The target is a fibronectin type-III domain-containing protein from Timema.

Target sequence: MLGLQVFTSSAGPERVQLIKPMLTVLGPEAVTVRWKSPPCAEQFLVCWGSWKDRGNHTCTSVTNTSHTATGLQPDTKYTFIVTALGSNGERSDPFVFAALMPRGETIVD

Starting minibinder sequence: QMFARYEDDGEIKKAAIADMKTVGDLLLIDAELPLPDGSIDAIFIVYNTKTKDLKVYKFGDAPKWLIKLFE

The predicted pose of the binder on its target:
Amino acid sequence: MLGLQVFTSSAGPERVQLIKPMLTVLGPEAVTVRWKSPPCAEQFLVCWGSWKDRGNHTCTSVTNTSHTATGLQPDTKYTFIVTALGSNGERSDPFVFAALMPRGETIVD
Amino acid sequence: QMFARYEDDGEIKKAAIADMKTVGDLLLIDAELPLPDGSIDAIFIVYNTKTKDLKVYKFGDAPKWLIKLFE
Repeated sequence: MLGLQVFTSSAGPERVQLIKPMLTVLGPEAVTVRWKSPPCAEQFLVCWGSWKDRGNHTCTSVTNTSHTATGLQPDTKYTFIVTALGSNGERSDPFVFAALMPRGETIVD
Repeated sequence: QMFARYEDDGEIKKAAIADMKTVGDLLLIDAELPLPDGSIDAIFIVYNTKTKDLKVYKFGDAPKWLIKLFE
């Protein structure tokens, strides 16, 4: 079929898998992202970017199955991207999700 | 995790869907496209379900109404 196909990918051995909760919001500027490792992953590339700066992701590599992103803007939508990396630099399909950071506690007049 | 498979510039591409909305006849997709160099592009896909027209925008080129919908 030409045009567009939308499909879900089942969790496979080579993909980052969804776990709940994927996000634990620590405050208006910080969030912990969590995932389940596929069997052969050696590390993970975690990227995130605010809505106003899409395309300018901040990225880090981790060996654990969680990461705490800090310095985020309150009341701002962020996209998170997690990719498993194997030996030889093989990459899984990315797992992508978005979250809206809560409003800050500062009163704005 | 949902994915969009589509043809663009004569190539079949697969993008990871971050969010998706329907407005009238339009299917609107906010997605991340892995590139061959290892980077990832933020894109929007606009698909007209009636005419079957497909348009892909990089985030920086997207119309403001589209960006506002996913804010």

Every structure and effect reported here comes from a computed prediction of the interface, not from measurement.

## Design 1

Problem: How would binding to the target shift if the binder took on Y47F?

Solution: It would probably not shift, so the starting design remains the running best. Binder Tyr47, on strand 4, rests against target Leu4, and phenylalanine does the same. The hydroxyl appears to add little to this nonpolar contact.

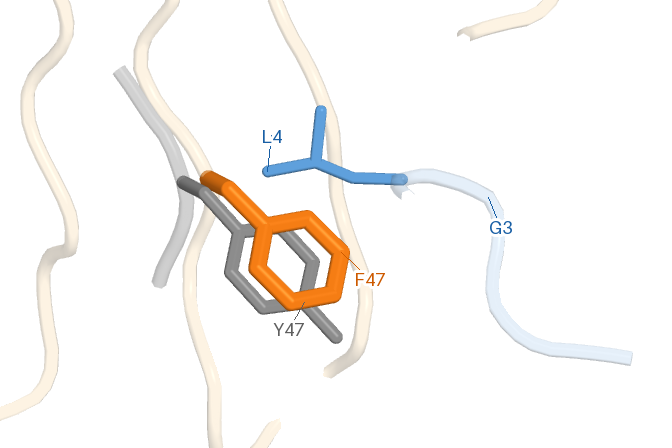
Y47F beside target Gly3 and Leu4, with the old side chain in gray, the new one in orange and target residues in blue. These views use one predicted model apiece and draw its polar contacts as dashes; the discussion ignores those that don't recur across predictions.

## Design 2

Problem: How does F3Y/G38K/L54Y look for binding?

Solution: Promising: predicted binding improves, and all three substitutions enter the running best. On binder strand 1, Tyr3 keeps the backbone pairing with target Phe7 and adds a hydrogen bond to the backbone of target Pro94. On strand 4, Lys38 reaches target Leu45, whereas glycine only grazes target Arg91. On strand 5, Tyr54 covers target Gly3 as well as Leu4. Other contacts come and go, and this design alone cannot apportion the credit.

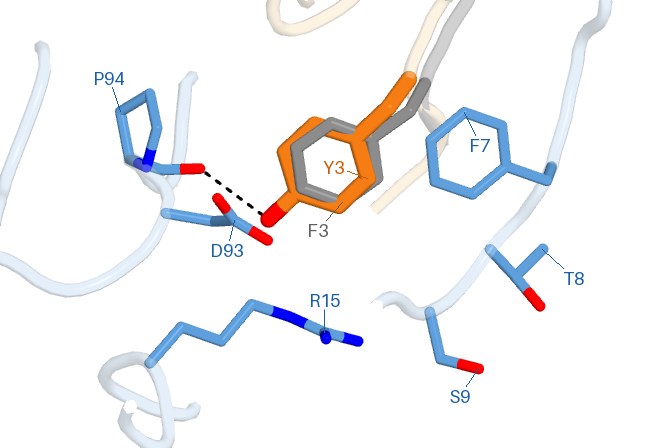
F3Y with target Phe7, Thr8, Ser9, Asp93 and Pro94.

## Design 3

Problem: How does D30N alter the way the binder recognises the target?

Solution: Predicted recognition worsens sharply, and the substitution is dropped. Binder Asp30, on strand 3, lies against target Trp51 and forms a salt bridge with target Arg54. With asparagine, the binder has no reliable modelled position. The two side chains are similar in size, which points to the lost negative charge as the cause.

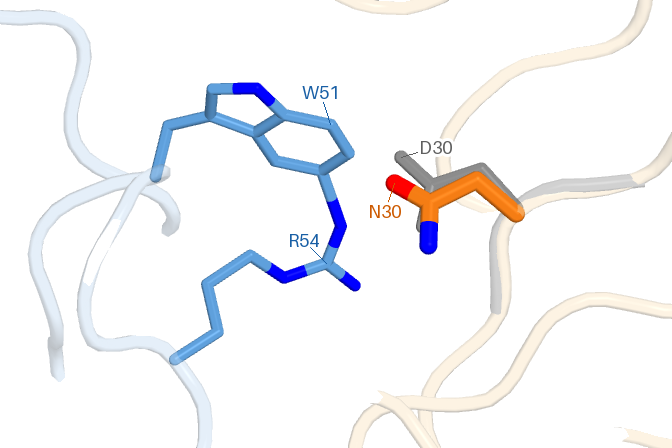
D30N laid onto the earlier pose, beside target Trp51 and Arg54.

## Design 4

Problem: Hypothetically, would Q1E/A16M/D30V make this binder worse at binding the target or better?

Solution: Far worse, by prediction, so the running best stands. In it, binder Gln1 touches target Phe95 and Val96, binder Ala16 sits against target Pro94 and Val96, and binder Asp30 pairs with target Arg54. The variant's placement is too uncertain to show new contacts. Losing the Asp30 charge may be enough, as Design 3 suggests, but the other substitutions could contribute.

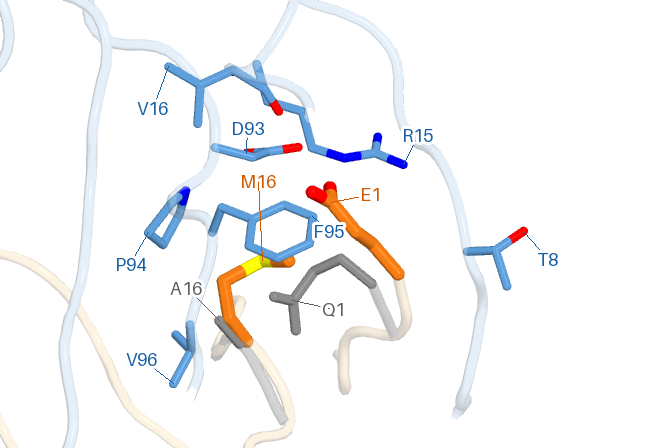
Q1E/A16M laid onto the earlier pose, near target Pro94, Phe95 and Val96.

## Design 5

Problem: How would binding shift if the binder took on K14R?

Solution: It would probably stay about the same, and Lys14 is retained. At this position on binder strand 2, lysine and arginine both lean on target Phe7 and form a salt bridge with target Asp93. Either long, positive side chain seems to serve.

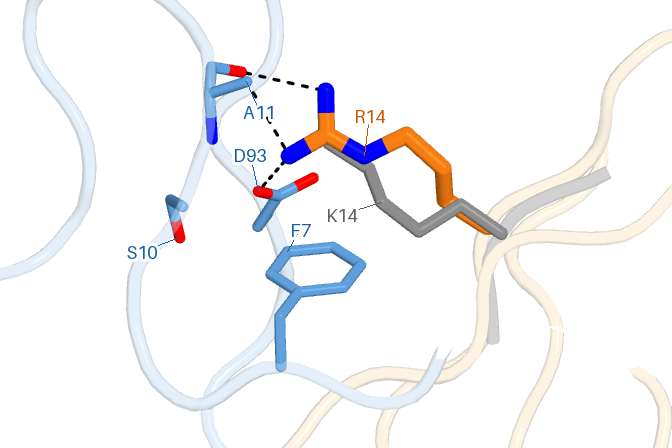
K14R with target Phe7, Ser10, Ala11 and Asp93.

## Design 6

Problem: How does Y3F look for binding?

Solution: Poor; predicted binding deteriorates, and Tyr3 stays. Phenylalanine preserves the backbone pairing with target Phe7 and still contacts target Asp93 and Pro94, but has no hydroxyl to bond to the Pro94 backbone. This reversal isolates one part of Design 2 and suggests that the hydrogen bond contributes to that gain.

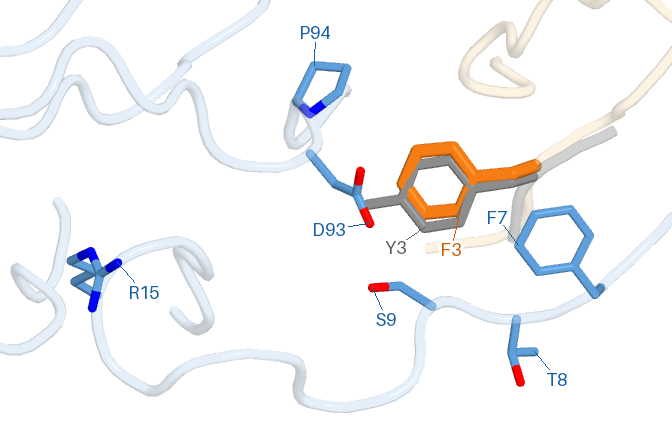
Y3F with target Phe7, Ser9, Asp93 and Pro94.

## Design 7

Problem: How does I17R alter recognition of the target?

Solution: Modelled recognition becomes much worse, so Ile17 is kept. This residue on binder strand 2 makes a hydrophobic contact with target Val6. The arginine variant yields no dependable arrangement of the two chains, plausibly because a long, charged side chain suits that nonpolar spot poorly.

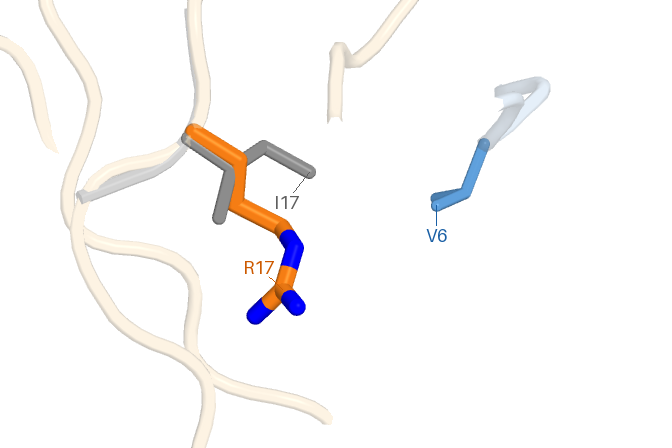
I17R laid onto the earlier pose, beside target Val6.

## Design 8

Problem: Hypothetically, would Q1L make binding worse or better?

Solution: Worse, in the prediction, and Gln1 remains. At the binder's N-terminus, glutamine touches target Phe95 and Val96 and hydrogen bonds to the Val96 backbone. Leucine keeps only the Phe95 contact. The polar amide appears to secure this end of the chain in a way that a hydrocarbon cannot.

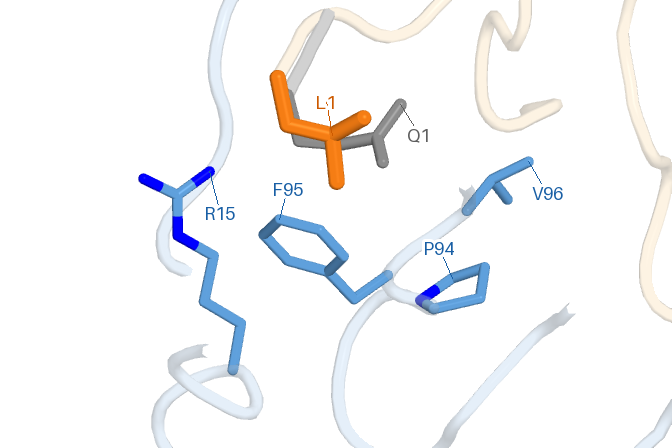
Q1L with target Pro94, Phe95 and Val96.

## Design 9

Problem: How would binding shift with Y3G?

Solution: It would likely weaken, leaving the running best unchanged. Binder Gly3 still pairs with target Phe7 through the backbone, but the ring's contacts with target Phe7, Thr8, Asp93 and Pro94 vanish, along with the hydroxyl's hydrogen bond. Binder Lys14 also loses touch with Phe7. Strand pairing seems to be only part of this position's contribution.

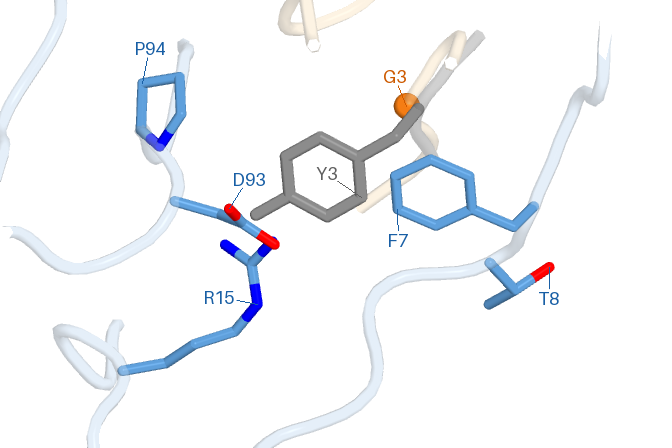
Y3G with target Phe7, Thr8, Asp93 and Pro94.

## Design 10

Problem: How does Q1F look for binding?

Solution: Poor; computed binding declines, and the substitution is set aside. Like leucine, binder Phe1 meets target Phe95 but gives up both the packing and the hydrogen bond at target Val96. A larger hydrophobic group apparently does not make up for the missing amide.

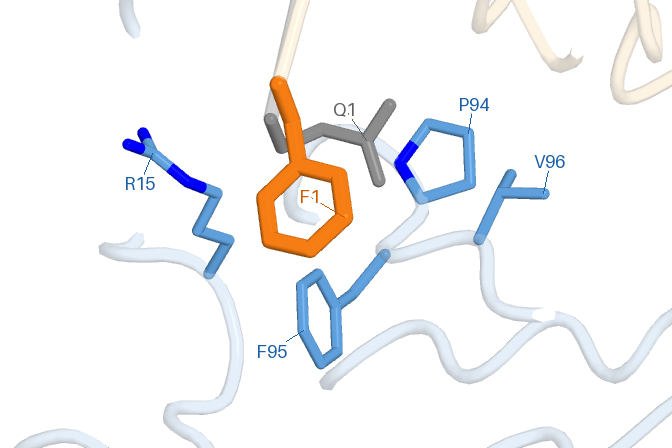
Q1F with target Pro94, Phe95 and Val96.

## Design 11

Problem: How does Y3G/I12T/D25N alter the way the binder recognises the target?

Solution: Recognition is predicted to worsen, and none of the three is kept. Binder Gly3 again retains only its backbone bond to target Phe7. Binder positions 12, on strand 2, and 25, in a loop, make no lasting target contact before or after. Given Design 9, removing the tyrosine is the likeliest cause.

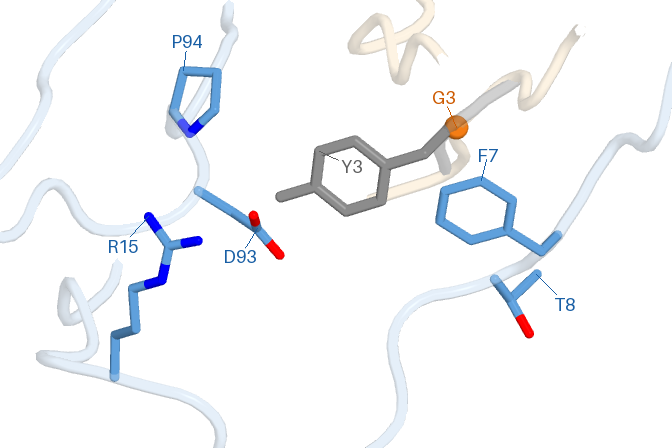
Y3G near target Phe7, Thr8, Asp93 and Pro94.

## Design 12

Problem: Hypothetically, would I67T make this binder worse at binding or better?

Solution: Neither, according to the prediction, so Ile67 stays. In the running best, this residue of the binder's helix only brushes target Trp51, and threonine makes no consistent contact. There seems to be little here for a smaller, more polar side chain to lose.

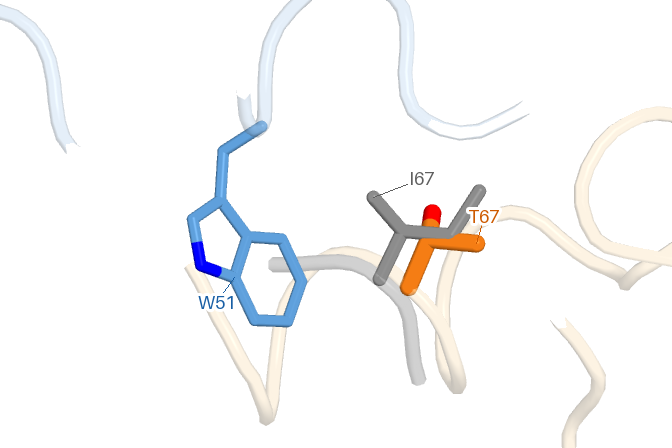
I67T near target Trp51.

## Design 13

Problem: How would binding shift if the binder took on A18R?

Solution: It would likely weaken greatly, and the running best holds. Binder Ala18, on strand 2, only just reaches target Val96. With arginine, the complex cannot be modelled with confidence. Its length and positive charge may be hard to accommodate between that nonpolar residue and nearby target Arg54.

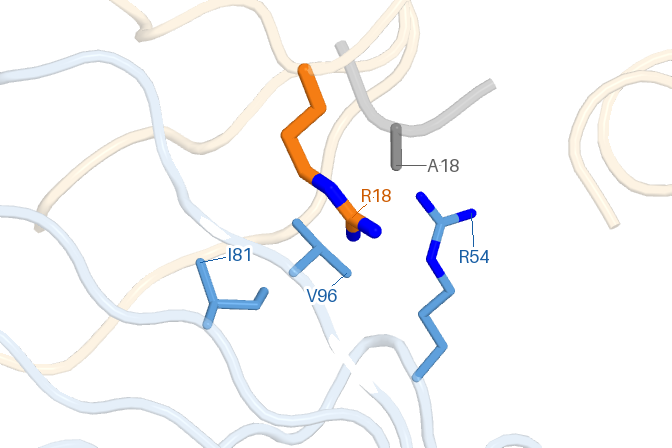
A18R with target Arg54, Ile81 and Val96.

## Design 14

Problem: How does R5Y look for binding?

Solution: Poor; expected binding deteriorates, so Arg5 is retained. On binder strand 1, arginine hydrogen bonds to target Gln5 through both backbone and side chain, and lies along target Phe7. A rigid tyrosine may be unable to copy that reach, though the variant's pose is too doubtful to tell.

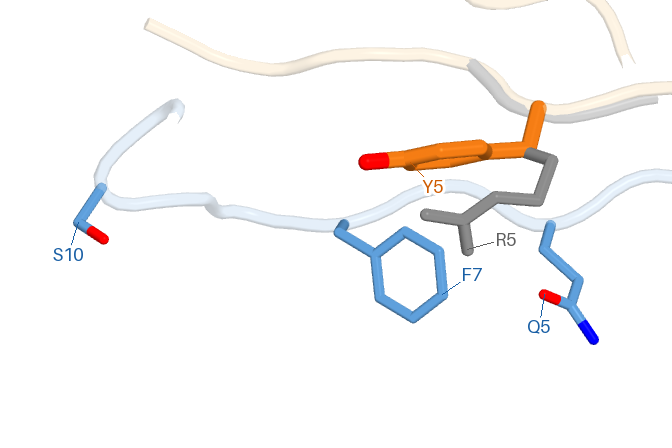
R5Y with target Gln5, Phe7 and Ser10.

## Design 15

Problem: How does F70D alter recognition of the target?

Solution: Predicted recognition worsens greatly, and Phe70 stays. Its ring extends from the binder's helix to meet target Trp51. The aspartate variant has no trustworthy bound model, but a small, charged group is presumably a poor partner for the broad, largely nonpolar face of tryptophan.

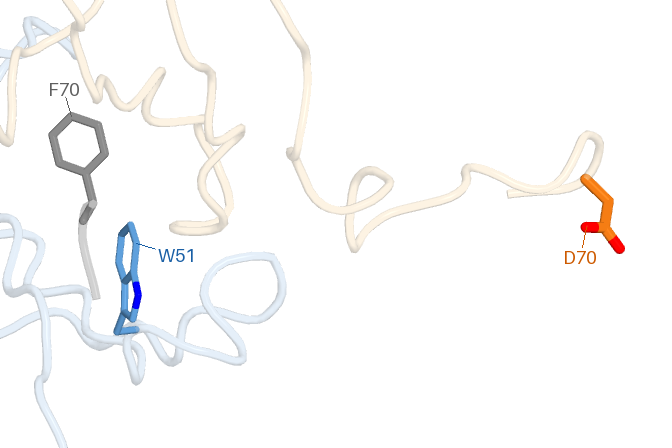
F70D laid onto the earlier pose, beside target Trp51.

## Design 16

Problem: Hypothetically, would I40F make binding worse or better?

Solution: Better, by prediction, and Phe40 joins the running best. On binder strand 4, Ile40 contacts target Cys47, His57 and Ile81, with a backbone hydrogen bond to His57. Phenylalanine keeps Cys47 and Ile81, gives up His57 and reaches target Pro94. The wider ring seems to span this hydrophobic patch well enough to outweigh the lost bond.

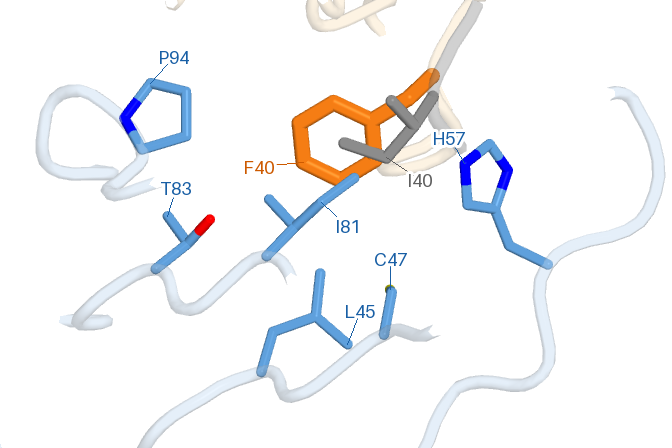
I40F with target Cys47, His57, Ile81 and Pro94.

## Design 17

Problem: How would binding shift with A18L?

Solution: It would probably strengthen, and Leu18 is carried into the running best. Where alanine merely skims target Val96, leucine nestles against target Thr79, Val96, Phe97 and Ala98. It appears to fill spare room without bringing arginine's charge. Elsewhere, binder Asp30 gains a hydrogen bond to target Trp51, and binder Phe59 and Glu71 reach target Lys52, while binder Glu32 loses a bond to target His57.

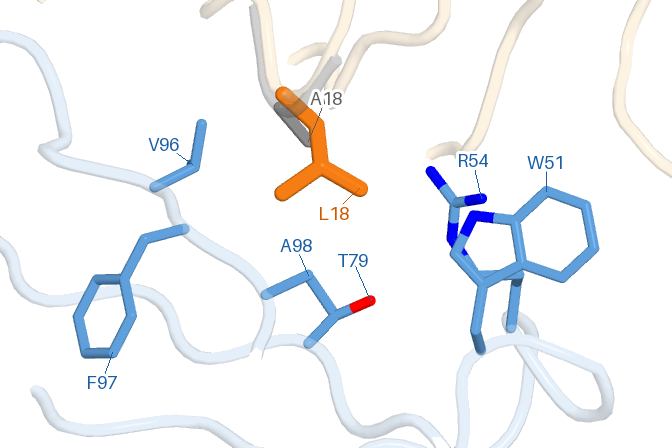
A18L with target Thr79, Val96, Phe97 and Ala98.

## Design 18

Problem: How does L18F look for binding?

Solution: Poor; modelled binding deteriorates, so Leu18 remains. Phenylalanine still touches target Thr79, Val96 and Phe97, but trades target Ala98 for Arg54. Binder Glu32 also loses its contacts with Thr79 and Val96, suggesting that the bulkier ring crowds a neighbour out of place.

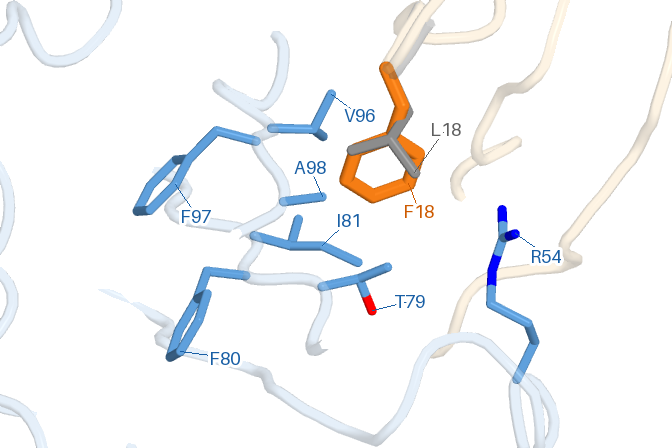
L18F with target Arg54, Thr79, Val96, Phe97 and Ala98.

## Design 19

Problem: How does R5K/F40L/F59H alter the way the binder recognises the target?

Solution: Predicted recognition is far worse, and all three are discarded. Binder Lys5 keeps the backbone pairing with target Gln5 but loses the side-chain bond to it and the contact with target Phe7. Binder Leu40 holds target Cys47 and Ile81 but misses Pro94. In a binder loop, His59 retains target Arg54 but loses Trp51 and Lys52. With contacts thinning at all three sites, no single substitution can be blamed.

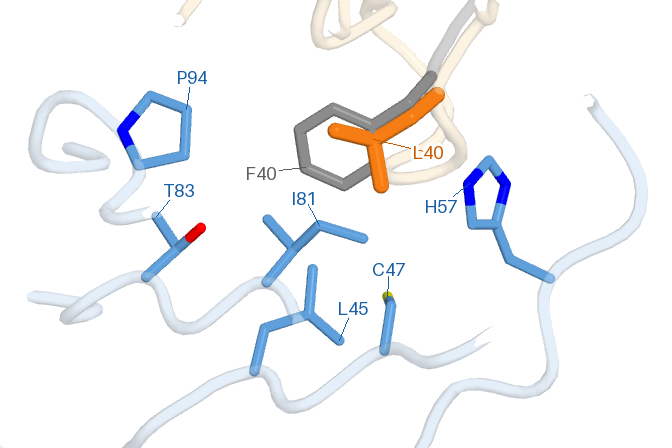
F40L with target Cys47, Ile81 and Pro94.

## What this target wants

The overall best is Design 17, which carries F3Y/A18L/G38K/I40F/L54Y. Its interface is confidently modelled, and it is predicted to bind far better than the start.

Final sequence: QMYARYEDDGEIKKAAILDMKTVGDLLLIDAELPLPDKSFDAIFIVYNTKTKDYKVYKFGDAPKWLIKLFE

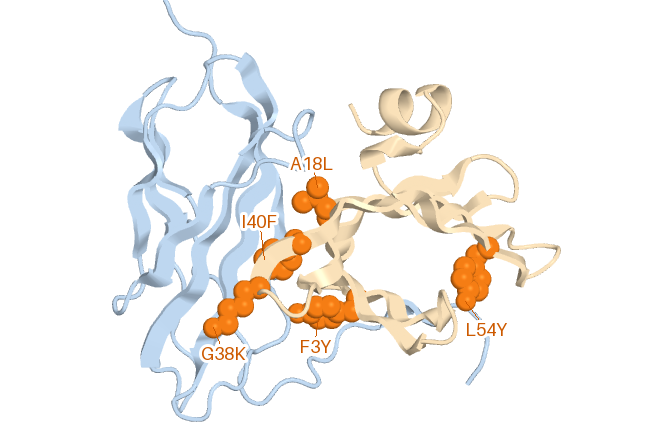
The whole final complex, with the target in pale blue, the binder in pale orange and side chains that differ from the start as orange spheres.

The predictions favor a binder strand paired with target Gln5 and Phe7, supported by side chains that both pack and hydrogen bond: binder Gln1, Tyr3 and Arg5. They also favor well-fitted hydrophobic groups on the binder, with Ile17 against target Val6, Leu18 beside target Val96, Phe40 spanning target Cys47, Ile81 and Pro94, and Phe70 on target Trp51. The preferred charges are complementary, with binder Asp30 facing target Arg54 and either lysine or arginine at binder position 14 facing target Asp93.

Binder Lys38, Tyr54 and Phe59 belong to the best design, but their separate worth is untested, while Y47F and I67T make little predicted difference. On the binder, the predictions argue against neutralising Asp30, placing arginine at 17 or 18 or aspartate at 70, enlarging Leu18 to phenylalanine, and giving up the side-chain hydrogen bonds at positions 1, 3 and 5.